Engineer: The target is the small subunit of an NADH-dependent nitrite reductase from Micrococcales, or possibly one domain of it.

Its sequence is: MTVILEREEQLMSAPASGWHRVCPLDELELAWGEAALIDGIQVALFRVDAEKVYAVAQQDPATLANVMARGITGSRGSRPTIASPLHKEVYDLQTGECYSNPELRLPAFKTRMVDGFIEVEV

The starting binder, a 66-residue miniprotein, is: SKLEKALRQAEKALAEGGVEMWIMANRLYQLYIGPVPEDYDELSDEEVRETLEEVIKALKEKIAAQ

Here is the predicted structure of the unmutated complex.
């Protein structure tokens, strides 16, 4: 009796979903959010200092609205945050955890800089 | 003219109020003045308005200094 389904192994192998080039870092303004469509996923990008960019889902899990690029950036201690513009749920930009509701998580994606371009792993 | 565009955005957001005021105060303050306080999301509408007015004043001063 085989308890492992081959379809599930194929889902784990998604090479087309790797790193995607998005835009030059210079096109992203400090504190400004930009929405991008990456491999069918709406992603919100935020530049929080000269070289640090965060990427999270554009869809706010609290409201299911695609609004996070219009979010309000801030910090809680040393941790960068994004607040939803509609209901002001506050999410940790690195982990996606919601400060007021542990049942909510805003998906966060890895980012890197390659040759002056922002790349996102979705 | 980047400063002049920012000034127009700030003034439009101030006139509109509400969410737009909150977003633009947050963005333009960080871009042209410095980090917002940690409790920014807990400010009153009037405190956010004052923040955006501070941004407008700073932008006008920067434009005048060019």
């Amino acid at each position: 009796m085989t308890v492992i389904l081959e379809r599930e192994e194929q889902l784990m192998s998604a090479p087309a979903s790797g790193w995607h080039r998005v835009c030059p870092l210079d096109e992203l303004e400090l504190a400004w959010g930009e929405a991008a469509l990456i491999d069918g996923i709406q992603v919100a990008l935020f530049r929080v200092d000269a070289e640090k960019v965060y990427a999270v889902a554009q869809q706010d899990p609290a409201t299911l609205a695609n609004v996070m690029a219009r979010g309000i950036t801030g910090s809680r201690g040393s941790r960068p945050t994004i607040a939803s513009p509609l209901h002001k749920e506050v999410y940790d930009l690195q982990t996606g955890e919601c400060y007021s509701n542990p049942e909510l998580r805003l998906p966060a994606f890895k980012t890197r800089m390659v040759d002056g371009f922002i790349e996102v792993e979705v | 003219s980047k400063l002049e565009k920012a000034l127009r955005q700030a003034e439009k957001a101030l006139a509109e109020g509400g969410v737009e005021m909150w977003i633009m105060a947050n963005r333009l303050y960080q871009l042209y003045i410095g980090p917002v306080p940690e409790d920014y999301d807990e400010l009153s509408d009037e405190e956010v308005r004052e923040t955006l007015e501070e941004v407008i004043k700073a932008l006008k001063e920067k434009i005048a200094a060019q």

Where does it sit?

Analyst: Its second helix and the following loop cover a site made of the target's loop from Glu29 to Gly33, helical Ala69 and Arg70, and strands carrying Ile72, Thr73, Arg76 and Lys88. All structures and outcomes here are computed, and none is measured.

Engineer: What does Glu20Asp + Ile23Lys + Leu31Val do in that second helix?

Analyst: It is predicted to impair binding. In the parent, our best design so far, Glu20 forms a salt bridge with the target's Arg70, Ile23 packs against that arginine, and Leu31 touches the target's Leu30. The variant has no reliable placement. A shorter acid and a positive charge beside Arg70 may both be unhelpful.

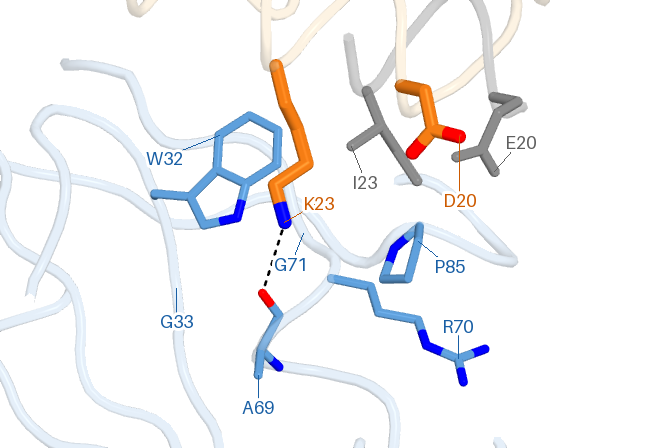
Ile23Lys and Glu20Asp near the target's Arg70, with old side chains gray, new ones orange and target residues blue. Only one of the repeated predictions is pictured each time, with dashes for its possible hydrogen bonds; the text goes by what most predictions agree on, which may be fewer bonds.

Engineer: And Arg27Asp + Gln30Glu, in the same helix?

Analyst: Predicted affinity falls sharply. The parent's Arg27 lies against the target's Trp32 and hydrogen bonds to the backbone of Ala69 and Gly71, while its Gln30 touches Ala31 and bonds to Thr73. No convincing pose emerges for the variant. Both acids lack the original hydrogen-bond donors, which could explain it.

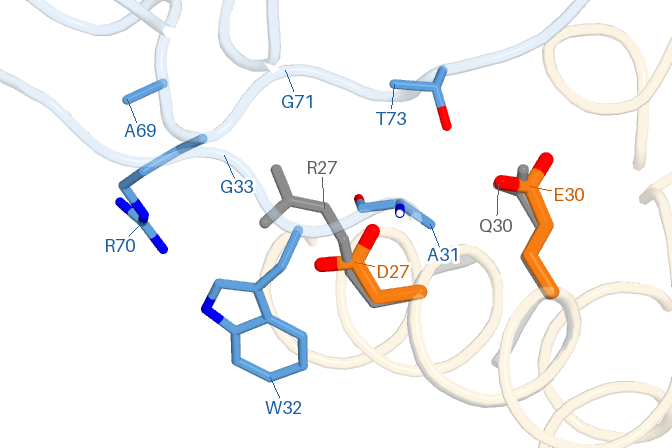
Arg27Asp and Gln30Glu laid onto the parent's pose, near the target's Trp32, Ala69 and Thr73.

Engineer: How about Trp22Gln + Tyr40Met, in the helix and loop respectively?

Analyst: The pair is predicted to be very damaging. Both original rings rest on the target's Ile72, and Trp22 also meets Lys88. The variant's position is uncertain, but flexible side chains probably cover this patch less well than broad aromatic faces.

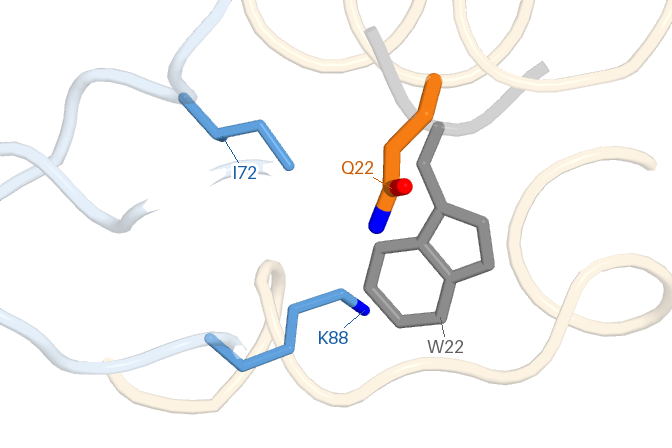
Trp22Gln beside the target's Ile72 and Lys88.

Engineer: What happens with Gln30Val + Glu38Arg?

Analyst: Predicted affinity falls. Valine cannot keep Gln30's hydrogen bond to the target's Thr73. Glu38, in the binder's loop, bonds to the backbone of the target's Gly77, and an arginine there might be repelled by neighboring Arg76. Without a dependable pose, both explanations remain guesses.

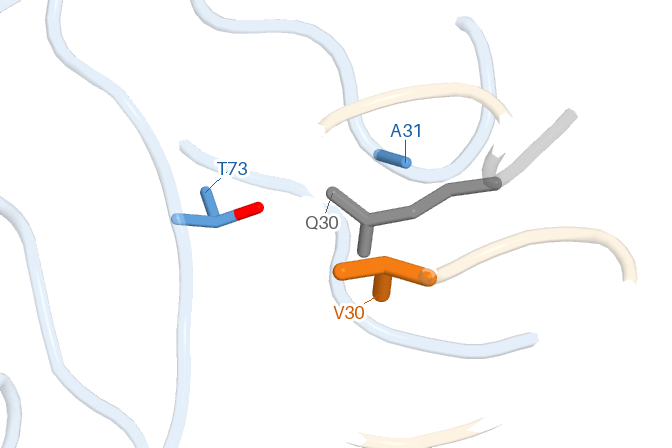
Gln30Val beside the target's Ala31 and Thr73.

Engineer: What about Leu31Lys + Glu38Gln?

Analyst: This is predicted to improve binding greatly, and it becomes the parent. Lys31 trades leucine's contact with the target's Leu30 for a salt bridge to Glu29, which the binder's Lys2 gives up. Gln38 keeps the Gly77 bond, adds one to Ser75 and packs against both. Nearby, the binder's Asp39 bonds backbone to backbone with Ser75, its Asp41 meets Val90 and its Glu42 pairs with Arg76. Either change, or both, could be responsible.

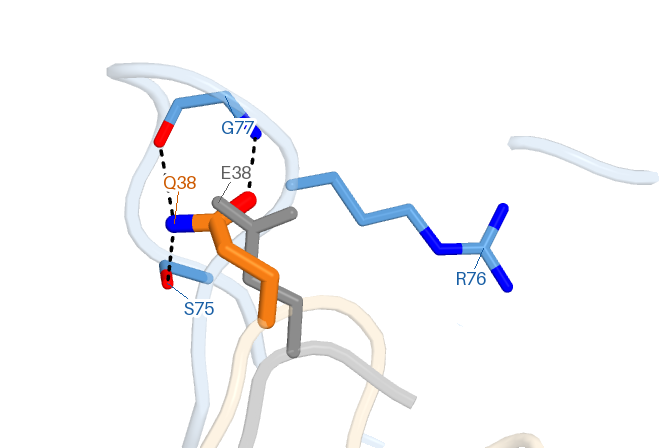
Glu38Gln alongside the target's Ser75, Arg76 and Gly77.

Engineer: How does Gln9Phe + Asp41Glu fare, in the first helix and the loop?

Analyst: It is predicted to impair binding severely. Gln9 only grazes the target's Trp32, and phenylalanine finds no lasting contact. Glu41 keeps aspartate's contacts with the target's Arg76 and Val90. Elsewhere the binder's Ile23 leaves Arg70, and its Asp39 exchanges the Ser75 bond for a bridge to Arg76. These modest shifts do not readily explain so large a drop.

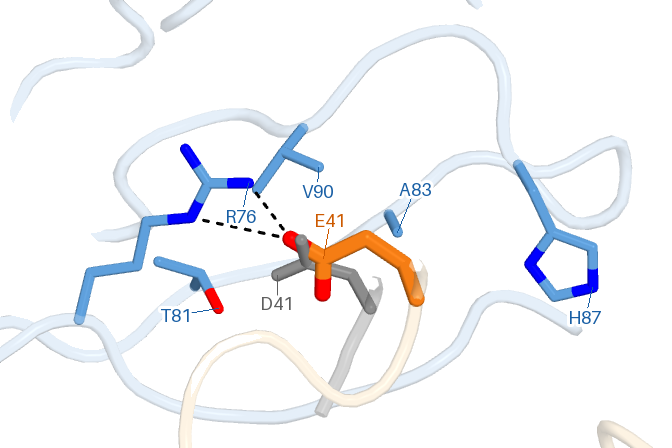
Asp41Glu near the target's Arg76 and Val90.

Engineer: And Glu20Asn + Arg27Asn?

Analyst: Predicted affinity drops steeply, and no trustworthy pose remains. Asparagine has no charge to pair with the target's Arg70 as Glu20 does. It is also probably too short to copy Arg27, which spans Trp32 and the Ala69 backbone.

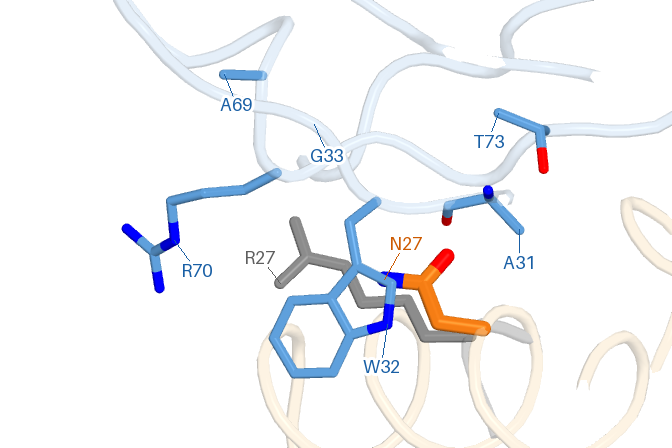
Arg27Asn near the target's Trp32 and Ala69.

Engineer: What does Val19Ile + Asn26Met do in the second helix?

Analyst: It is predicted to be advantageous, and both changes carry forward. Ile19 packs against the target's Pro85, which valine only brushes. Met26 keeps asparagine's contact with Ile72 but loses its hydrogen bonds to Thr73. The binder's Gln30 now bonds to the Thr73 backbone and its Trp22 reaches Ala83, although Asp39 and Glu42 lose their links to the target. Better nonpolar packing plausibly outweighs the lost polar contacts.

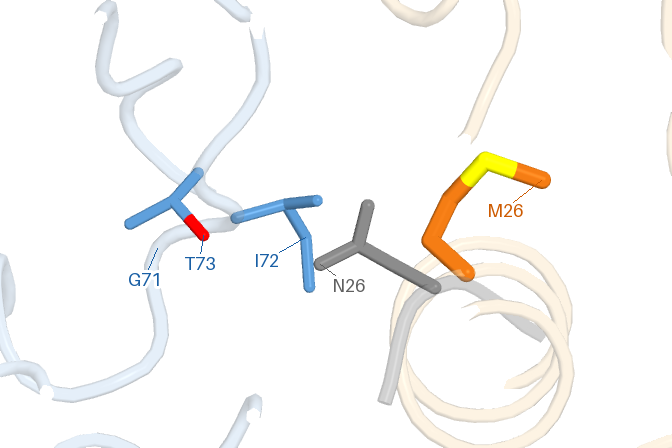
Asn26Met beside the target's Gly71, Ile72 and Thr73.

Engineer: How about Ile19Val + Gln38Glu + Lys60Glu?

Analyst: Predicted affinity rises, making this the parent. Two changes restore starting residues. Val19 now packs against the target's Pro85, just as isoleucine does. Glu38 drops the Ser75 hydrogen bond but still lies against Ser75 and Arg76 and bonds to Gly77. Position 60, in the third helix, has no persistent target contact either way. The contacts offer no clear cause, though extra negative charge may suit this arginine-bearing site.

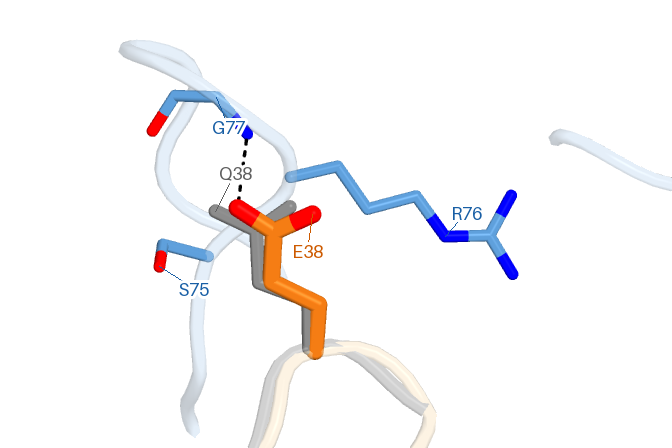
Gln38Glu alongside the target's Ser75, Arg76 and Gly77.

Engineer: What about Trp22Tyr + Gln30Val?

Analyst: Together they are predicted to be highly damaging. Tyr22 keeps the target's Ile72 and Lys88, even hydrogen bonding to the lysine, but misses Ala83. Val30 loses the Thr73 backbone bond and hardly reaches Ala31. The binder's Val19 and Glu38 also lose packing. Smaller side chains seem to loosen the fit despite the new bond.

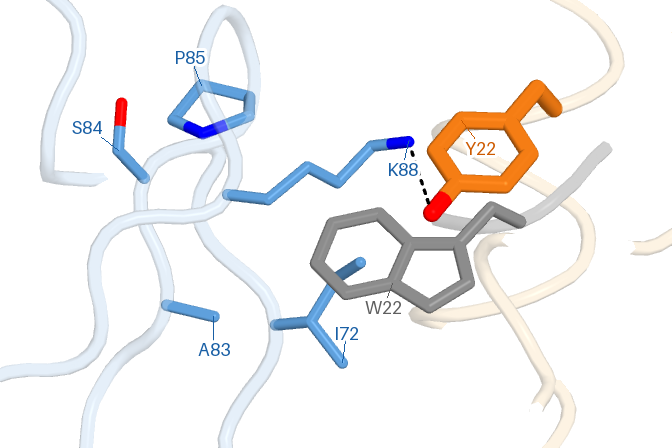
Trp22Tyr among the target's Ile72, Ala83 and Lys88.

Engineer: And Arg27Val + Tyr40Trp?

Analyst: Predicted affinity falls a long way, with no credible placement. In this parent, Tyr40 nestles against the target's Ile72, Thr73, Gly74 and Ala83, hydrogen bonding to Thr81 and to the backbone of Ile72, Gly74 and Ala83. Tryptophan is bulkier and lacks the hydroxyl, so it may not fit. Valine, meanwhile, cannot supply Arg27's bond to the target's Ala69.

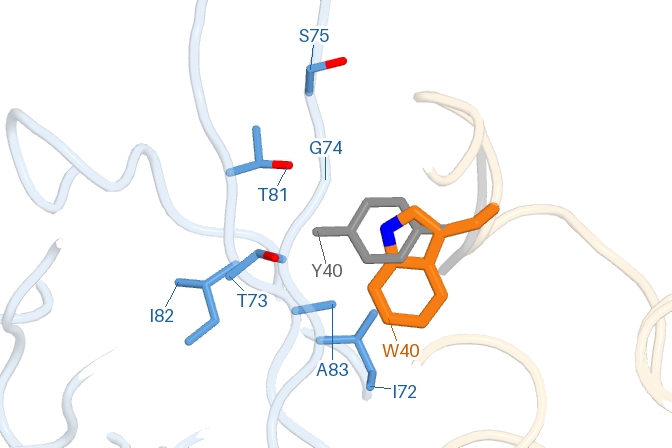
Tyr40Trp laid onto the parent's pose, near the target's Ile72, Gly74, Thr81 and Ala83.

Engineer: What comes of Glu20Trp + Tyr40His?

Analyst: It is predicted to impair binding heavily. Trp20 merely skims the target's Arg70, with no salt bridge. His40 retains only the Ile72 contact and none of tyrosine's hydrogen bonds, presumably because it is shorter. The binder's Val19, Leu28 and Lys31 also lose their packing on Pro85, Trp32 and Glu29, respectively.

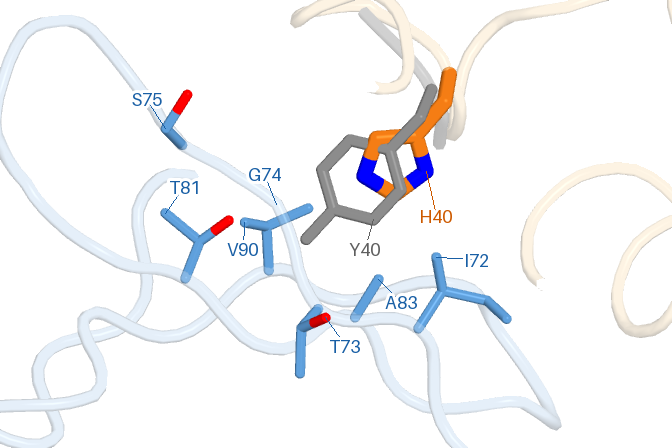
Tyr40His near the target's Ile72, Gly74, Thr81 and Ala83.

Engineer: How does Gln30Tyr + Tyr40Met fare?

Analyst: Predicted affinity is much lower, and the pose is unresolved. A rigid ring at position 30 may crowd the target's Ala31 and Thr73, where glutamine fits. Methionine can offer nonpolar surface to the target's Ile72, but cannot reproduce the hydrogen bonds of tyrosine's hydroxyl.

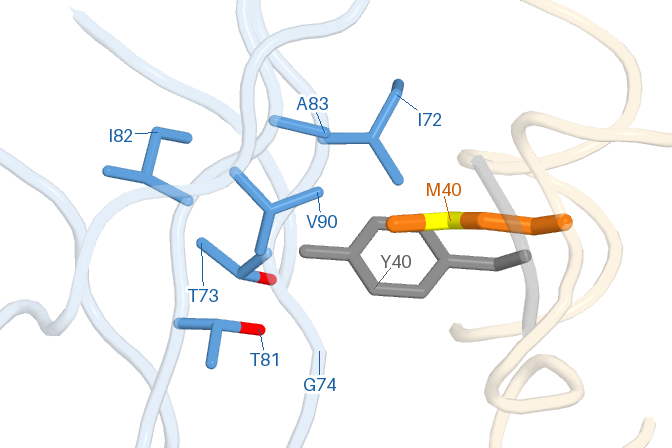
Tyr40Met near the target's Ile72, Thr81 and Ala83.

Engineer: What about Met26Leu + Arg27Gln?

Analyst: This variant is predicted to be strongly damaging. Leu26 still meets the target's Ile72. Gln27 touches Trp32 and Ile72 but loses the Ala69 backbone bond, and the binder's Val19, Leu28 and Lys31 again lose packing. Arginine's reach and charged tip may matter, though leucine's branched shape could contribute too.

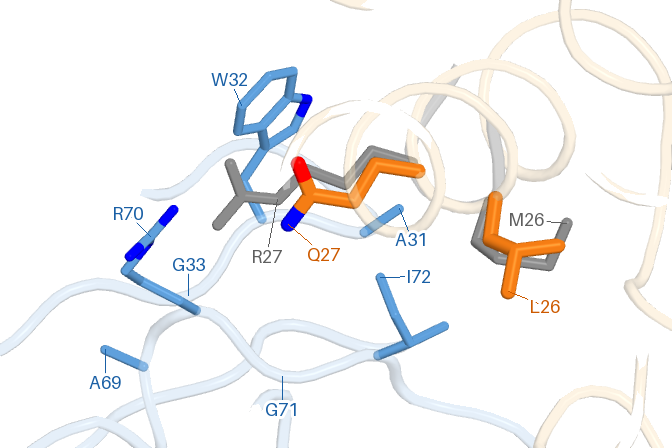
Arg27Gln and Met26Leu near the target's Trp32, Ala69 and Ile72.

Engineer: And Met24Ile + Met26His, both in the second helix?

Analyst: They are predicted to impair binding substantially. The parent's Met24 rests on the target's Trp32 and its Met26 on Ile72, while the variant yields no believable pose. Methionine can bend to follow a surface, which branched isoleucine and histidine's rigid ring may do less well.

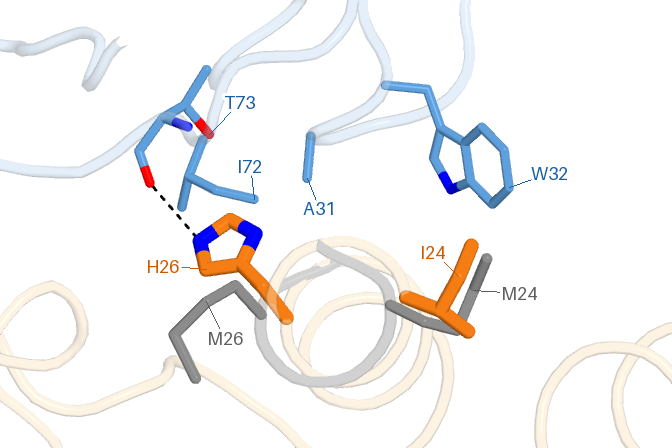
Met26His and Met24Ile near the target's Ile72 and Trp32.

Engineer: What does Trp22Leu + Asp41Trp do?

Analyst: Predicted affinity falls markedly, and the binder shifts on the target. Leu22 holds none of tryptophan's contacts with the target's Ile72, Ala83 and Lys88. Trp41 gives up the Arg76 salt bridge and Val90 for the stretch from Pro85 to Lys88, and the binder's Met24 leaves Trp32. The new packing apparently cannot make up for those losses.

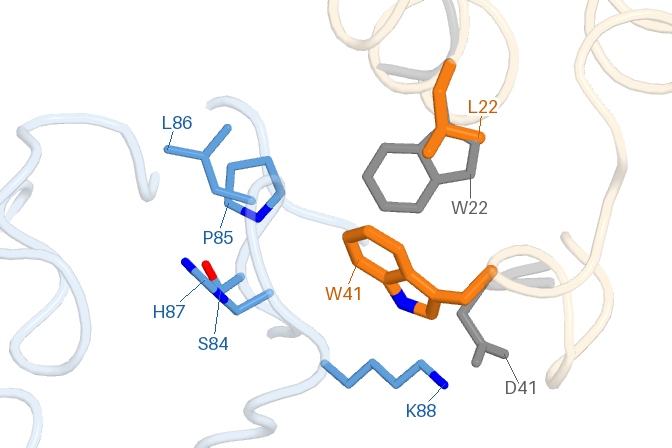
Asp41Trp and Trp22Leu near the target's Pro85, His87 and Lys88, with the parent laid onto the new pose.

Engineer: Which design comes out best overall?

Analyst: The one carrying Asn26Met + Leu31Lys + Lys60Glu relative to the start. It is predicted to bind far better, with a confidently modelled interface.

Its sequence is: SKLEKALRQAEKALAEGGVEMWIMAMRLYQKYIGPVPEDYDELSDEEVRETLEEVIKALEEKIAAQ

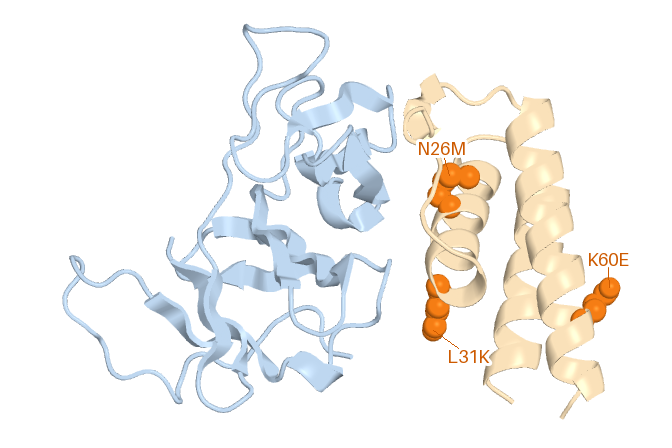
The final complex, with the target pale blue, the binder pale orange and side chains that differ from the start as orange spheres.

Engineer: So what does this target want from a binder?

Analyst: The predictions favor nonpolar cover for the target's Ile72, from the binder's Trp22, Met26 and Tyr40, with that tyrosine also hydrogen bonding to the surrounding strands. The target's Trp32 takes Met24, Leu28 and Arg27, while its Pro85 takes Val19 and its Arg70 takes Ile23. Long hydrogen-bond donors at binder positions 27 and 30 reach the backbone of Ala69 and Thr73, and Glu38 meets that of Gly77. Complementary charges complete the interface, with the binder's Glu20 facing Arg70, Asp41 facing Arg76 and Lys31 facing Glu29.

They disfavor smaller side chains at binder positions 22 and 27, replacing Gln30 or Tyr40, and giving up the salt bridges to the target's arginines. Every variant combines changes, so these preferences are inferred from patterns, and no single change is isolated.